Engineer: How does an antibody grip a mostly helical surface where acidic side chains lie among basic ones and tyrosines? That is the problem posed by this site on ribosome hibernation promoting factor from Pseudomonadota.

The target is: MQLDITGQQLEVTEPIKDYIDTKFERVRRHFDQVLSVHVILSVEKIRHKSEATMHIGGKTFFAESTEDHLYKSIDAMVDKLDKQIRRHKSKLNNYNNKEAIAINRTQY

The starting Fv is: VH: QVQLVQSGAEVKKPGASVKVSCKASGYNITGDLMHWVRQAPGQGLEWMGRIFIYPGDTKYAPRLQDRVTMTRDTSTSTVYMELSSLRSEDTAVYYCARLGRRDSGGSGVWGQGTTVTVSS VL: DVVMTQSPLSLPVTLGQPASISCKSSQSLVYENGDTYLNWFQQRPGQSPRRLIYKLSNRDSGVPDRFSGSGSGTDFTLKISRVEAEDVGVYYCMQNVEEDLTFGQGTRLEIK

Folding the sequences together gives this model.
Amino acid sequence: MQLDITGQQLEVTEPIKDYIDTKFERVRRHFDQVLSVHVILSVEKIRHKSEATMHIGGKTFFAESTEDHLYKSIDAMVDKLDKQIRRHKSKLNNYNNKEAIAINRTQY
Amino acid sequence: QVQLVQSGAEVKKPGASVKVSCKASGYNITGDLMHWVRQAPGQGLEWMGRIFIYPGDTKYAPRLQDRVTMTRDTSTSTVYMELSSLRSEDTAVYYCARLGRRDSGGSGVWGQGTTVTVSS
Amino acid sequence: DVVMTQSPLSLPVTLGQPASISCKSSQSLVYENGDTYLNWFQQRPGQSPRRLIYKLSNRDSGVPDRFSGSGSGTDFTLKISRVEAEDVGVYYCMQNVEEDLTFGQGTRLEIK
Repeated sequence: MQLDITGQQLEVTEPIKDYIDTKFERVRRHFDQVLSVHVILSVEKIRHKSEATMHIGGKTFFAESTEDHLYKSIDAMVDKLDKQIRRHKSKLNNYNNKEAIAINRTQY
Repeated sequence: QVQLVQSGAEVKKPGASVKVSCKASGYNITGDLMHWVRQAPGQGLEWMGRIFIYPGDTKYAPRLQDRVTMTRDTSTSTVYMELSSLRSEDTAVYYCARLGRRDSGGSGVWGQGTTVTVSS
Repeated sequence: DVVMTQSPLSLPVTLGQPASISCKSSQSLVYENGDTYLNWFQQRPGQSPRRLIYKLSNRDSGVPDRFSGSGSGTDFTLKISRVEAEDVGVYYCMQNVEEDLTFGQGTRLEIK
């Protein structure tokens, strides 16, 4: 998984990178087909926005959150992506089960 | 310029608790990540856990999870590690360290260590 | 847990001669970005550990060029080209590819 982090009017420090990396590794542990993630962090006064675009084998998932602190916005954004990924994984599992049943029925 | 200064040596009885402090200077710790590592006499290094300082998010080694607590006070640039229900096996030097996960070479600073002796 | 195994555990060396310390991991330390997250630390008697090498082969600031790191995804080597008296101590490998950091057992380097 390629992870790119962009800061807008915000310095992206090593601990921020580590935190984002740690949060997205949780997502990747239950769905290993993630190709890339681009995260944009921005701040305006006390409003901290995090947004991410995630690419998975021809599909794109997007989430964003604005909170009163950067780490809160990161948590909320990742949770939204995680929910989307869990739904996508469930759909793939159902498809694979239907294909396996169909193959068995065709007798080969 | 970056320094981690730990609290002084402690002598404790079995069953007690110890709270070790780690004060950072030369940078703003609010966005930082801190690890705790201990070393029993004549033994190797054992990772205890880490804390992301701003949110207070912690992860502990499974062997210590029920006895260790890490906290911080950003107003004093200080991180704390508390170990409860002490045993003689907890006799060790306790270090705070900036050991960043997948870091790009900007960390690697250790505190001077805090000796904790647990004896009856 | 990523298990880190060092050899030898004790390494007597003649002053001015080369030394080599091996570290092996139970799984690859290569991350998706192509970097290898293997570190080497030196602990002199009575001192805190000091980082020597990060990301496999990068020397930390102030580390003499007689120290070098190399290896592959699971097999790593720290080399000292010419051992000096100040190199006495215990050397640890550590992985930080995973969030739970793990260390090798340590290699005690002594001058014979």

Analyst: All structures and effects on binding here are computed predictions, not measurements. Numbering runs sequentially along each chain, and the antibody's residues are marked VH or VL.

Engineer: VH Leu33 only grazes target Pro15 and Asp18. What does L33Q do?

Analyst: It is predicted to be damaging, so the starting design remains the current lead. No reliable binding pose emerges, leaving no contacts to explain why.

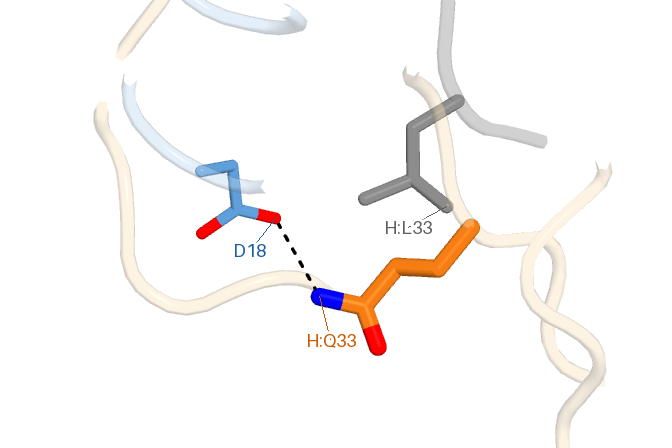
VH L33Q near target Asp18, with the old side chain gray, the new one orange and target residues blue. The close-ups each come from a single predicted structure, whose polar contacts are dashed; some don't hold up in repeat predictions, and the text doesn't count them.

Engineer: VH Ser104, in CDR-H3, hydrogen-bonds to target Glu14. What about S104Y?

Analyst: That is also predicted to be damaging. The pose is uncertain, but a bulky ring may not fit where the small hydroxyl sits.

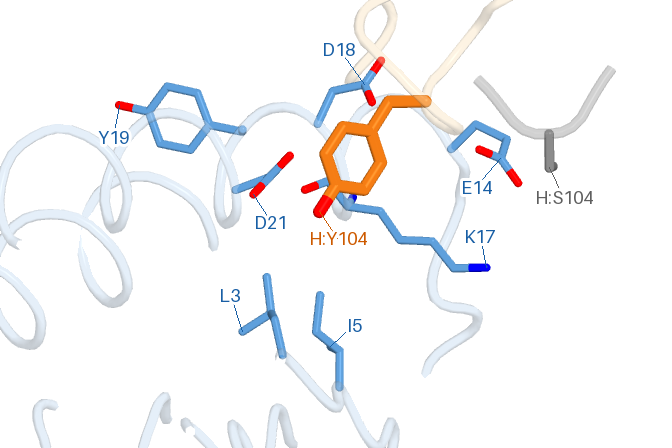
VH S104Y laid onto the earlier pose, near target Glu14, Lys17, Asp18 and Asp21.

Engineer: VH Arg102 forms salt bridges with target Asp21 and Glu25. How does R102G fare?

Analyst: The prediction is a damaging replacement. The complex cannot be modelled confidently, though glycine plainly has no charge to offer those acids.

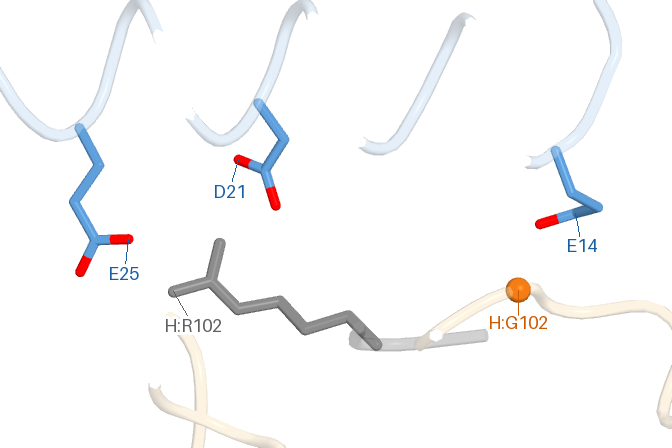
VH R102G laid onto the earlier pose, with target Glu14, Asp21 and Glu25.

Engineer: In CDR-H2, VH Phe52 rests against target Asp18 and Tyr19. And F52I?

Analyst: It is predicted to be damaging, with no dependable pose. A branched side chain may be a poor substitute for the flat ring.

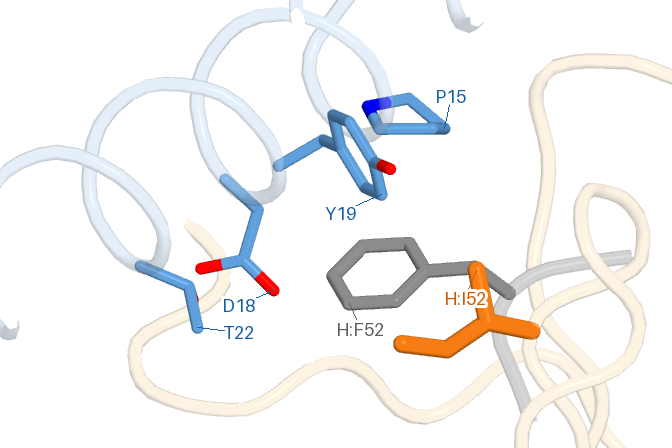
VH F52I with target Pro15, Asp18, Tyr19 and Thr22.

Engineer: VH Tyr54 lies against target His69 and Tyr71, hydrogen-bonding to the histidine. What happens with Y54H?

Analyst: It is predicted to be tolerated, about level with the current lead, which keeps tyrosine. Histidine touches both residues without the hydrogen bond, suggesting that ring packing matters more here.

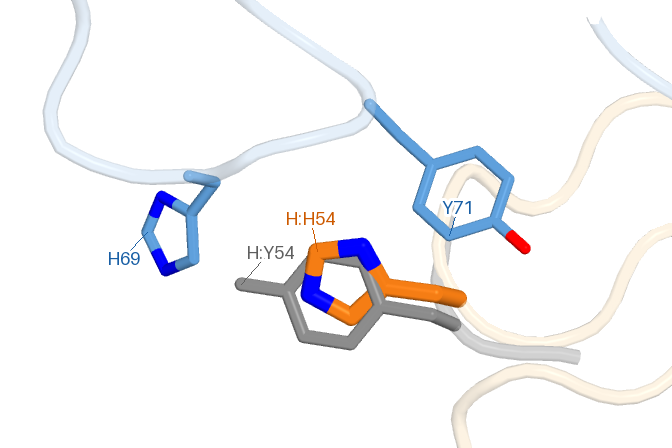
VH Y54H with target His69 and Tyr71.

Engineer: VH Gly31, in CDR-H1, hydrogen-bonds through its backbone to target Tyr71. What about G31A?

Analyst: This design is predicted to be advantageous and becomes the current lead. The backbone bond persists, and VH Asp57 gains a salt bridge to target Arg26. Alanine adds no contact itself, so replacing flexible glycine may help by steadying the loop.

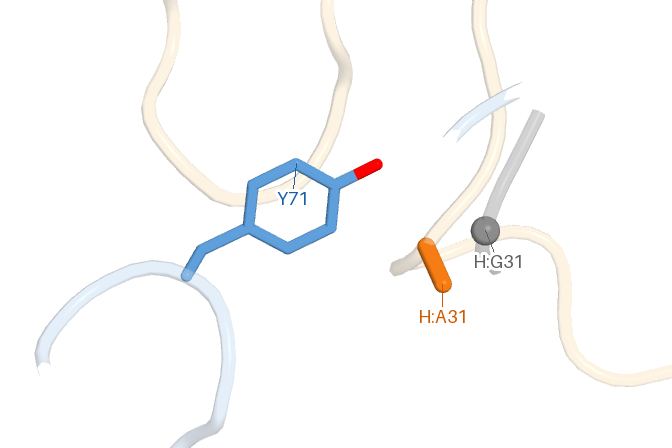
VH G31A beside target Tyr71.

Engineer: On that background, what does VH R102Y do, given arginine's bridges to target Asp21 and Glu25?

Analyst: Its predicted effect is damaging. Tyrosine lies against target Glu14, Lys17, Asp18 and Asp21 and hydrogen-bonds to the last, while VH Arg101 loses its bond to target Thr22. The added contacts apparently cannot replace charge pairing.

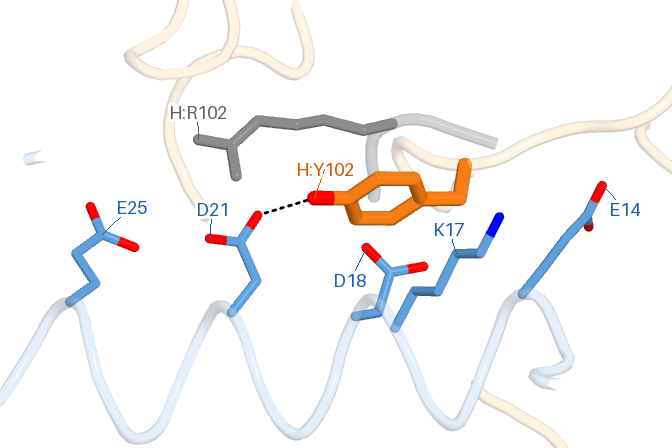
VH R102Y with target Glu14, Lys17, Asp18, Asp21 and Glu25.

Engineer: And VH R102T, replacing the same bridging arginine?

Analyst: That is predicted to be severely damaging. There is no trustworthy pose, but short, neutral threonine presumably leaves those acids without this partner.

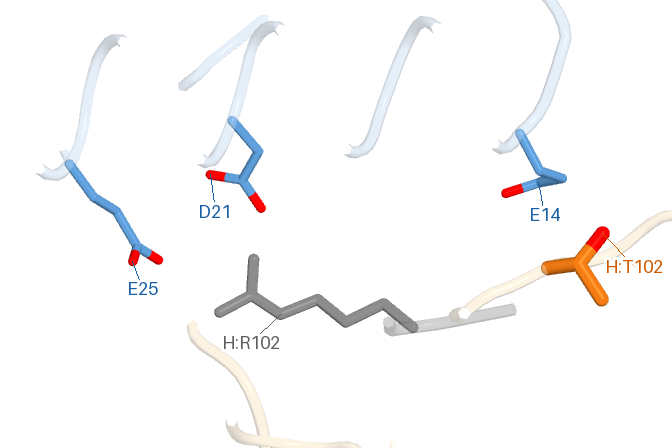
VH R102T laid onto the earlier pose, with target Glu14, Asp21 and Glu25.

Engineer: VH F52Y adds a hydroxyl to the ring touching target Asp18 and Tyr19. What follows?

Analyst: A strongly damaging effect is predicted, and the pose is unresolved. With isoleucine also unfavorable, the position may need both a flat shape and a nonpolar tip.

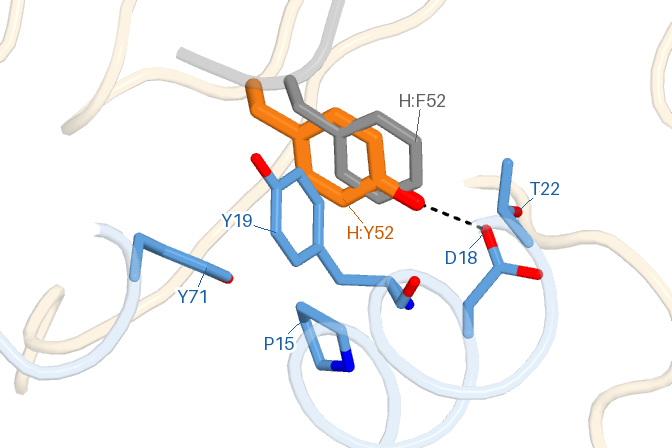
VH F52Y with target Pro15, Asp18, Tyr19, Thr22 and Tyr71.

Engineer: VH Ala31 has its backbone bond to target Tyr71. How does A31D compare?

Analyst: Aspartate is predicted to be advantageous and is carried forward. It keeps that bond and adds a hydrogen bond to target His69, while VH Leu33 settles against target Pro15. A short hydrogen-bond acceptor may suit the nearby histidine.

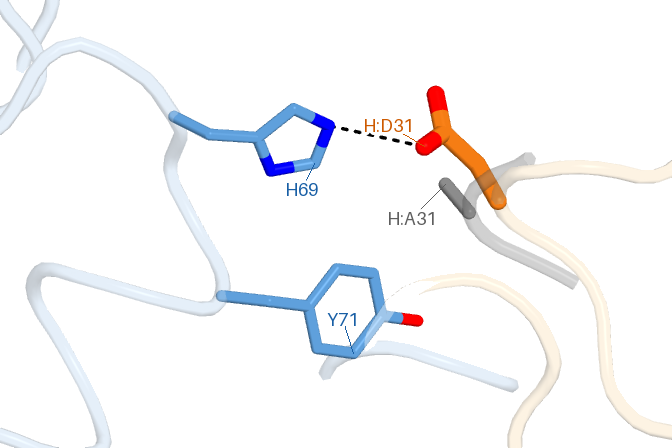
VH A31D with target His69 and Tyr71.

Engineer: In this lead, VH Arg102 pairs with target Asp21. What does R102Y do here?

Analyst: It is again predicted to be damaging. Tyrosine touches target Glu14, and both VH Arg101 and VL Glu99 lose hydrogen bonds to target Thr22. Removing the salt bridge may loosen neighboring contacts.

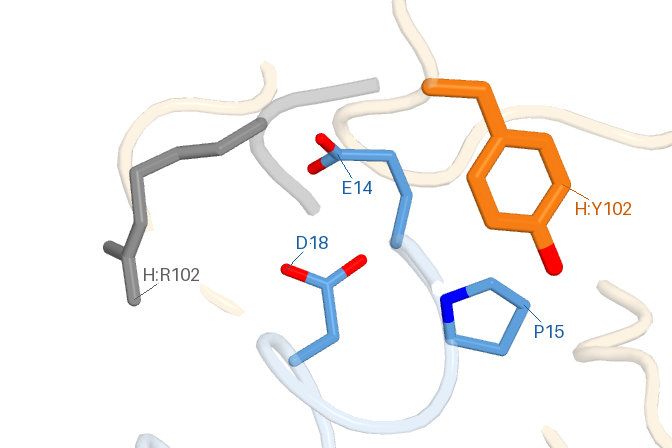
VH R102Y with the old binder laid onto the new pose, near target Glu14, Pro15 and Asp18.

Engineer: VH Arg50 sits near another positive charge, target Arg26. What about R50Q?

Analyst: It is predicted to be tolerated, with no clear change, so the current lead stands. Glutamine scarcely reaches target Arg26. VH Asp57 gains a bridge to target Lys23, but VH Asp31 loses its bond to target Tyr71 and VH Arg101 its bridge to target Asp21. Such losses may offset the relief from repulsion.

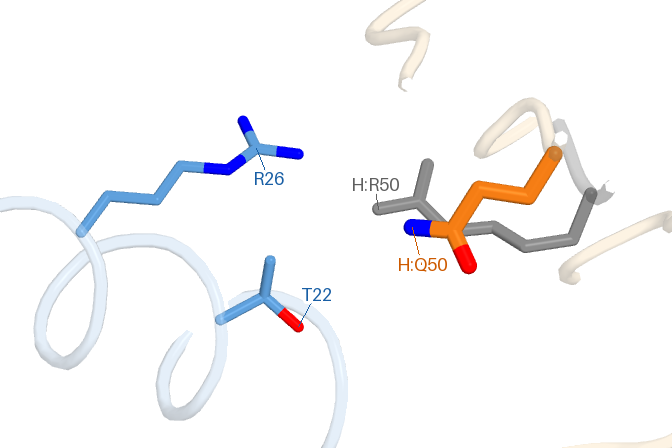
VH R50Q with target Thr22 and Arg26.

Engineer: VH Leu33 now rests on target Pro15. How does L33Q fare in this setting?

Analyst: Here it is predicted to be advantageous, and it joins VH Asp31 in the current lead. Glutamine hydrogen-bonds to target Asp18, although VH Arg101 loses its bridge to target Asp21. Since the same replacement hurts the starting design, VH Asp31 may position the loop so that the amide can reach its partner.

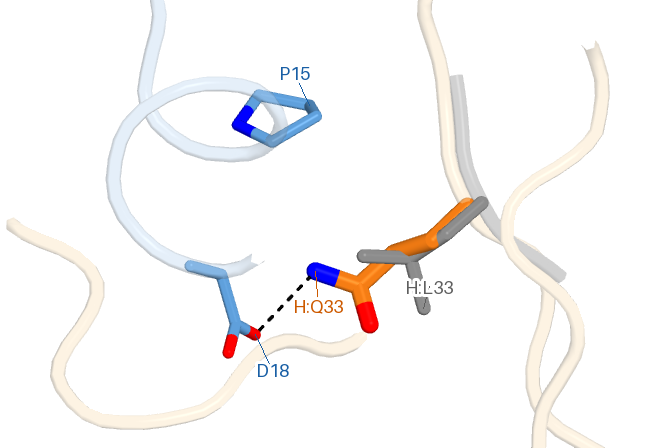
VH L33Q with target Pro15 and Asp18.

Engineer: VL Glu98, in CDR-L3, has no persistent target contact in this lead. And E98Q?

Analyst: It is predicted to be highly damaging. Glutamine makes no lasting contact either, so direct interactions do not explain it. VH Arg101 loses hydrogen bonds to target Thr22 and the target Asp18 backbone, hinting that the acid helps organize CDR-H3.

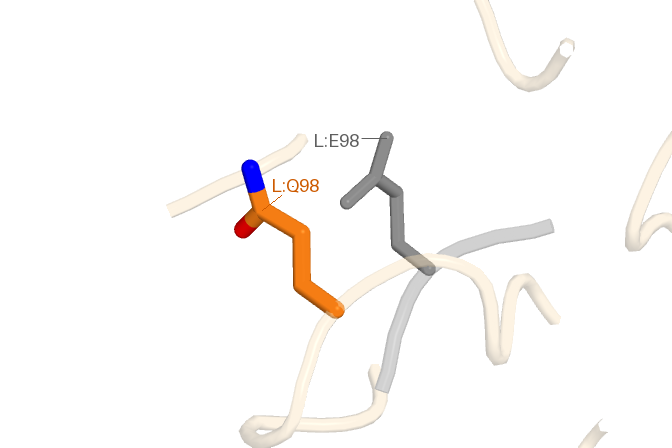
VL E98Q, with no target residue close enough to draw.

Engineer: VH Arg102 now bridges target Asp21 and Glu25. What does R102Y give alongside VH Gln33?

Analyst: The predicted result is severely damaging. Tyrosine lies against target Glu14 and Pro15, and VH Arg101 loses its bond to the target Asp18 backbone. Lost charge pairing is again the likely cause.

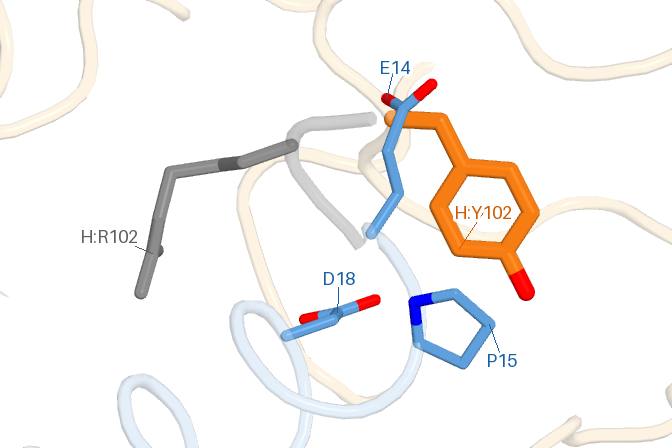
VH R102Y with the old binder laid onto the new pose, beside target Glu14, Pro15 and Asp18.

Engineer: VH Asp32 just brushes target Pro15. What about D32V?

Analyst: Valine is predicted to be very damaging. It finds no stable contact, and backbone bonds from VH Asp31 to target Tyr71 and from VH Arg101 to target Asp18 disappear. The aspartate may support the shape of these loops.

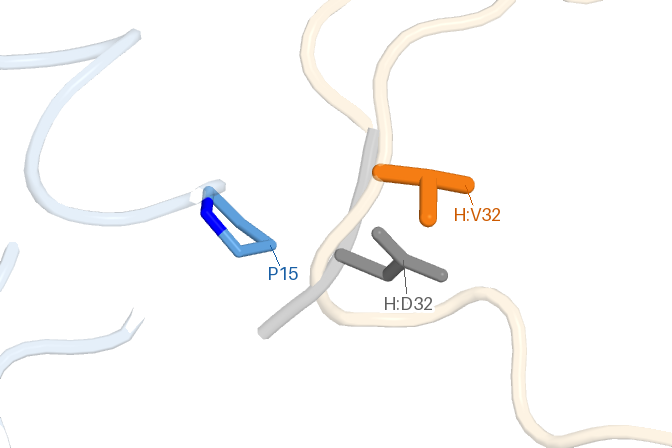
VH D32V near target Pro15.

Engineer: And VH D32Y, replacing that same light touch on target Pro15?

Analyst: This too is predicted to be strongly damaging. Tyrosine does pack against the proline, but VH Asp31 stops packing against target Tyr71. As with valine, a structural role for the small acid seems plausible.

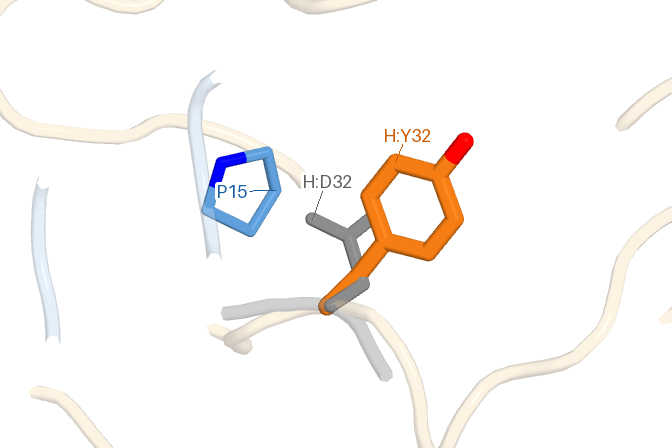
VH D32Y near target Pro15.

Engineer: Which design is best overall?

Analyst: The one carrying VH G31D and L33Q. It is predicted to be far better than the start, with moderate confidence in its modelled interface.

Its sequence is: VH: QVQLVQSGAEVKKPGASVKVSCKASGYNITDDQMHWVRQAPGQGLEWMGRIFIYPGDTKYAPRLQDRVTMTRDTSTSTVYMELSSLRSEDTAVYYCARLGRRDSGGSGVWGQGTTVTVSS VL: DVVMTQSPLSLPVTLGQPASISCKSSQSLVYENGDTYLNWFQQRPGQSPRRLIYKLSNRDSGVPDRFSGSGSGTDFTLKISRVEAEDVGVYYCMQNVEEDLTFGQGTRLEIK

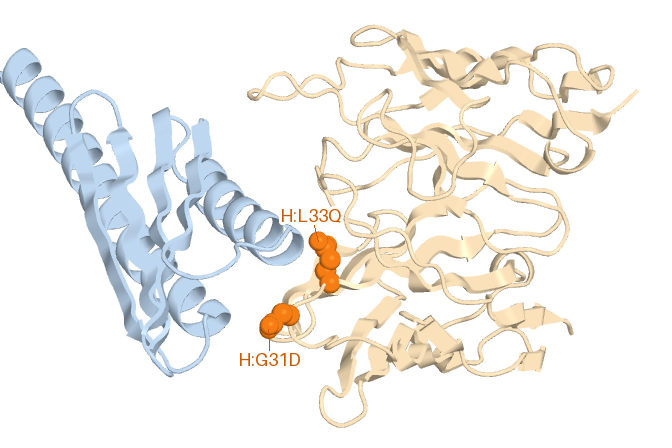
The final complex, with the target pale blue, the binder pale orange and side chains that differ from the start as orange spheres.

Engineer: So what does this target want from a binder?

Analyst: The predictions favor positive charge facing the helix's acids: VH Arg102 against target Asp21 and Glu25, beside VH Arg101, which is never replaced but engages target Asp18, Thr22 and Glu25. They favor phenylalanine at VH 52 against target Asp18 and Tyr19, and accept tyrosine or histidine at VH 54 against target His69 and Tyr71. In CDR-H1 they prefer VH Asp31 by target Tyr71 and, with that in place, VH Gln33 bonding to target Asp18.

They disfavor neutral replacements for VH Arg102, isoleucine or tyrosine at VH 52, and a bulky ring in place of VH Ser104. They also favor keeping VH Asp32 and VL Glu98, acids that appear to matter despite having little direct contact with the target.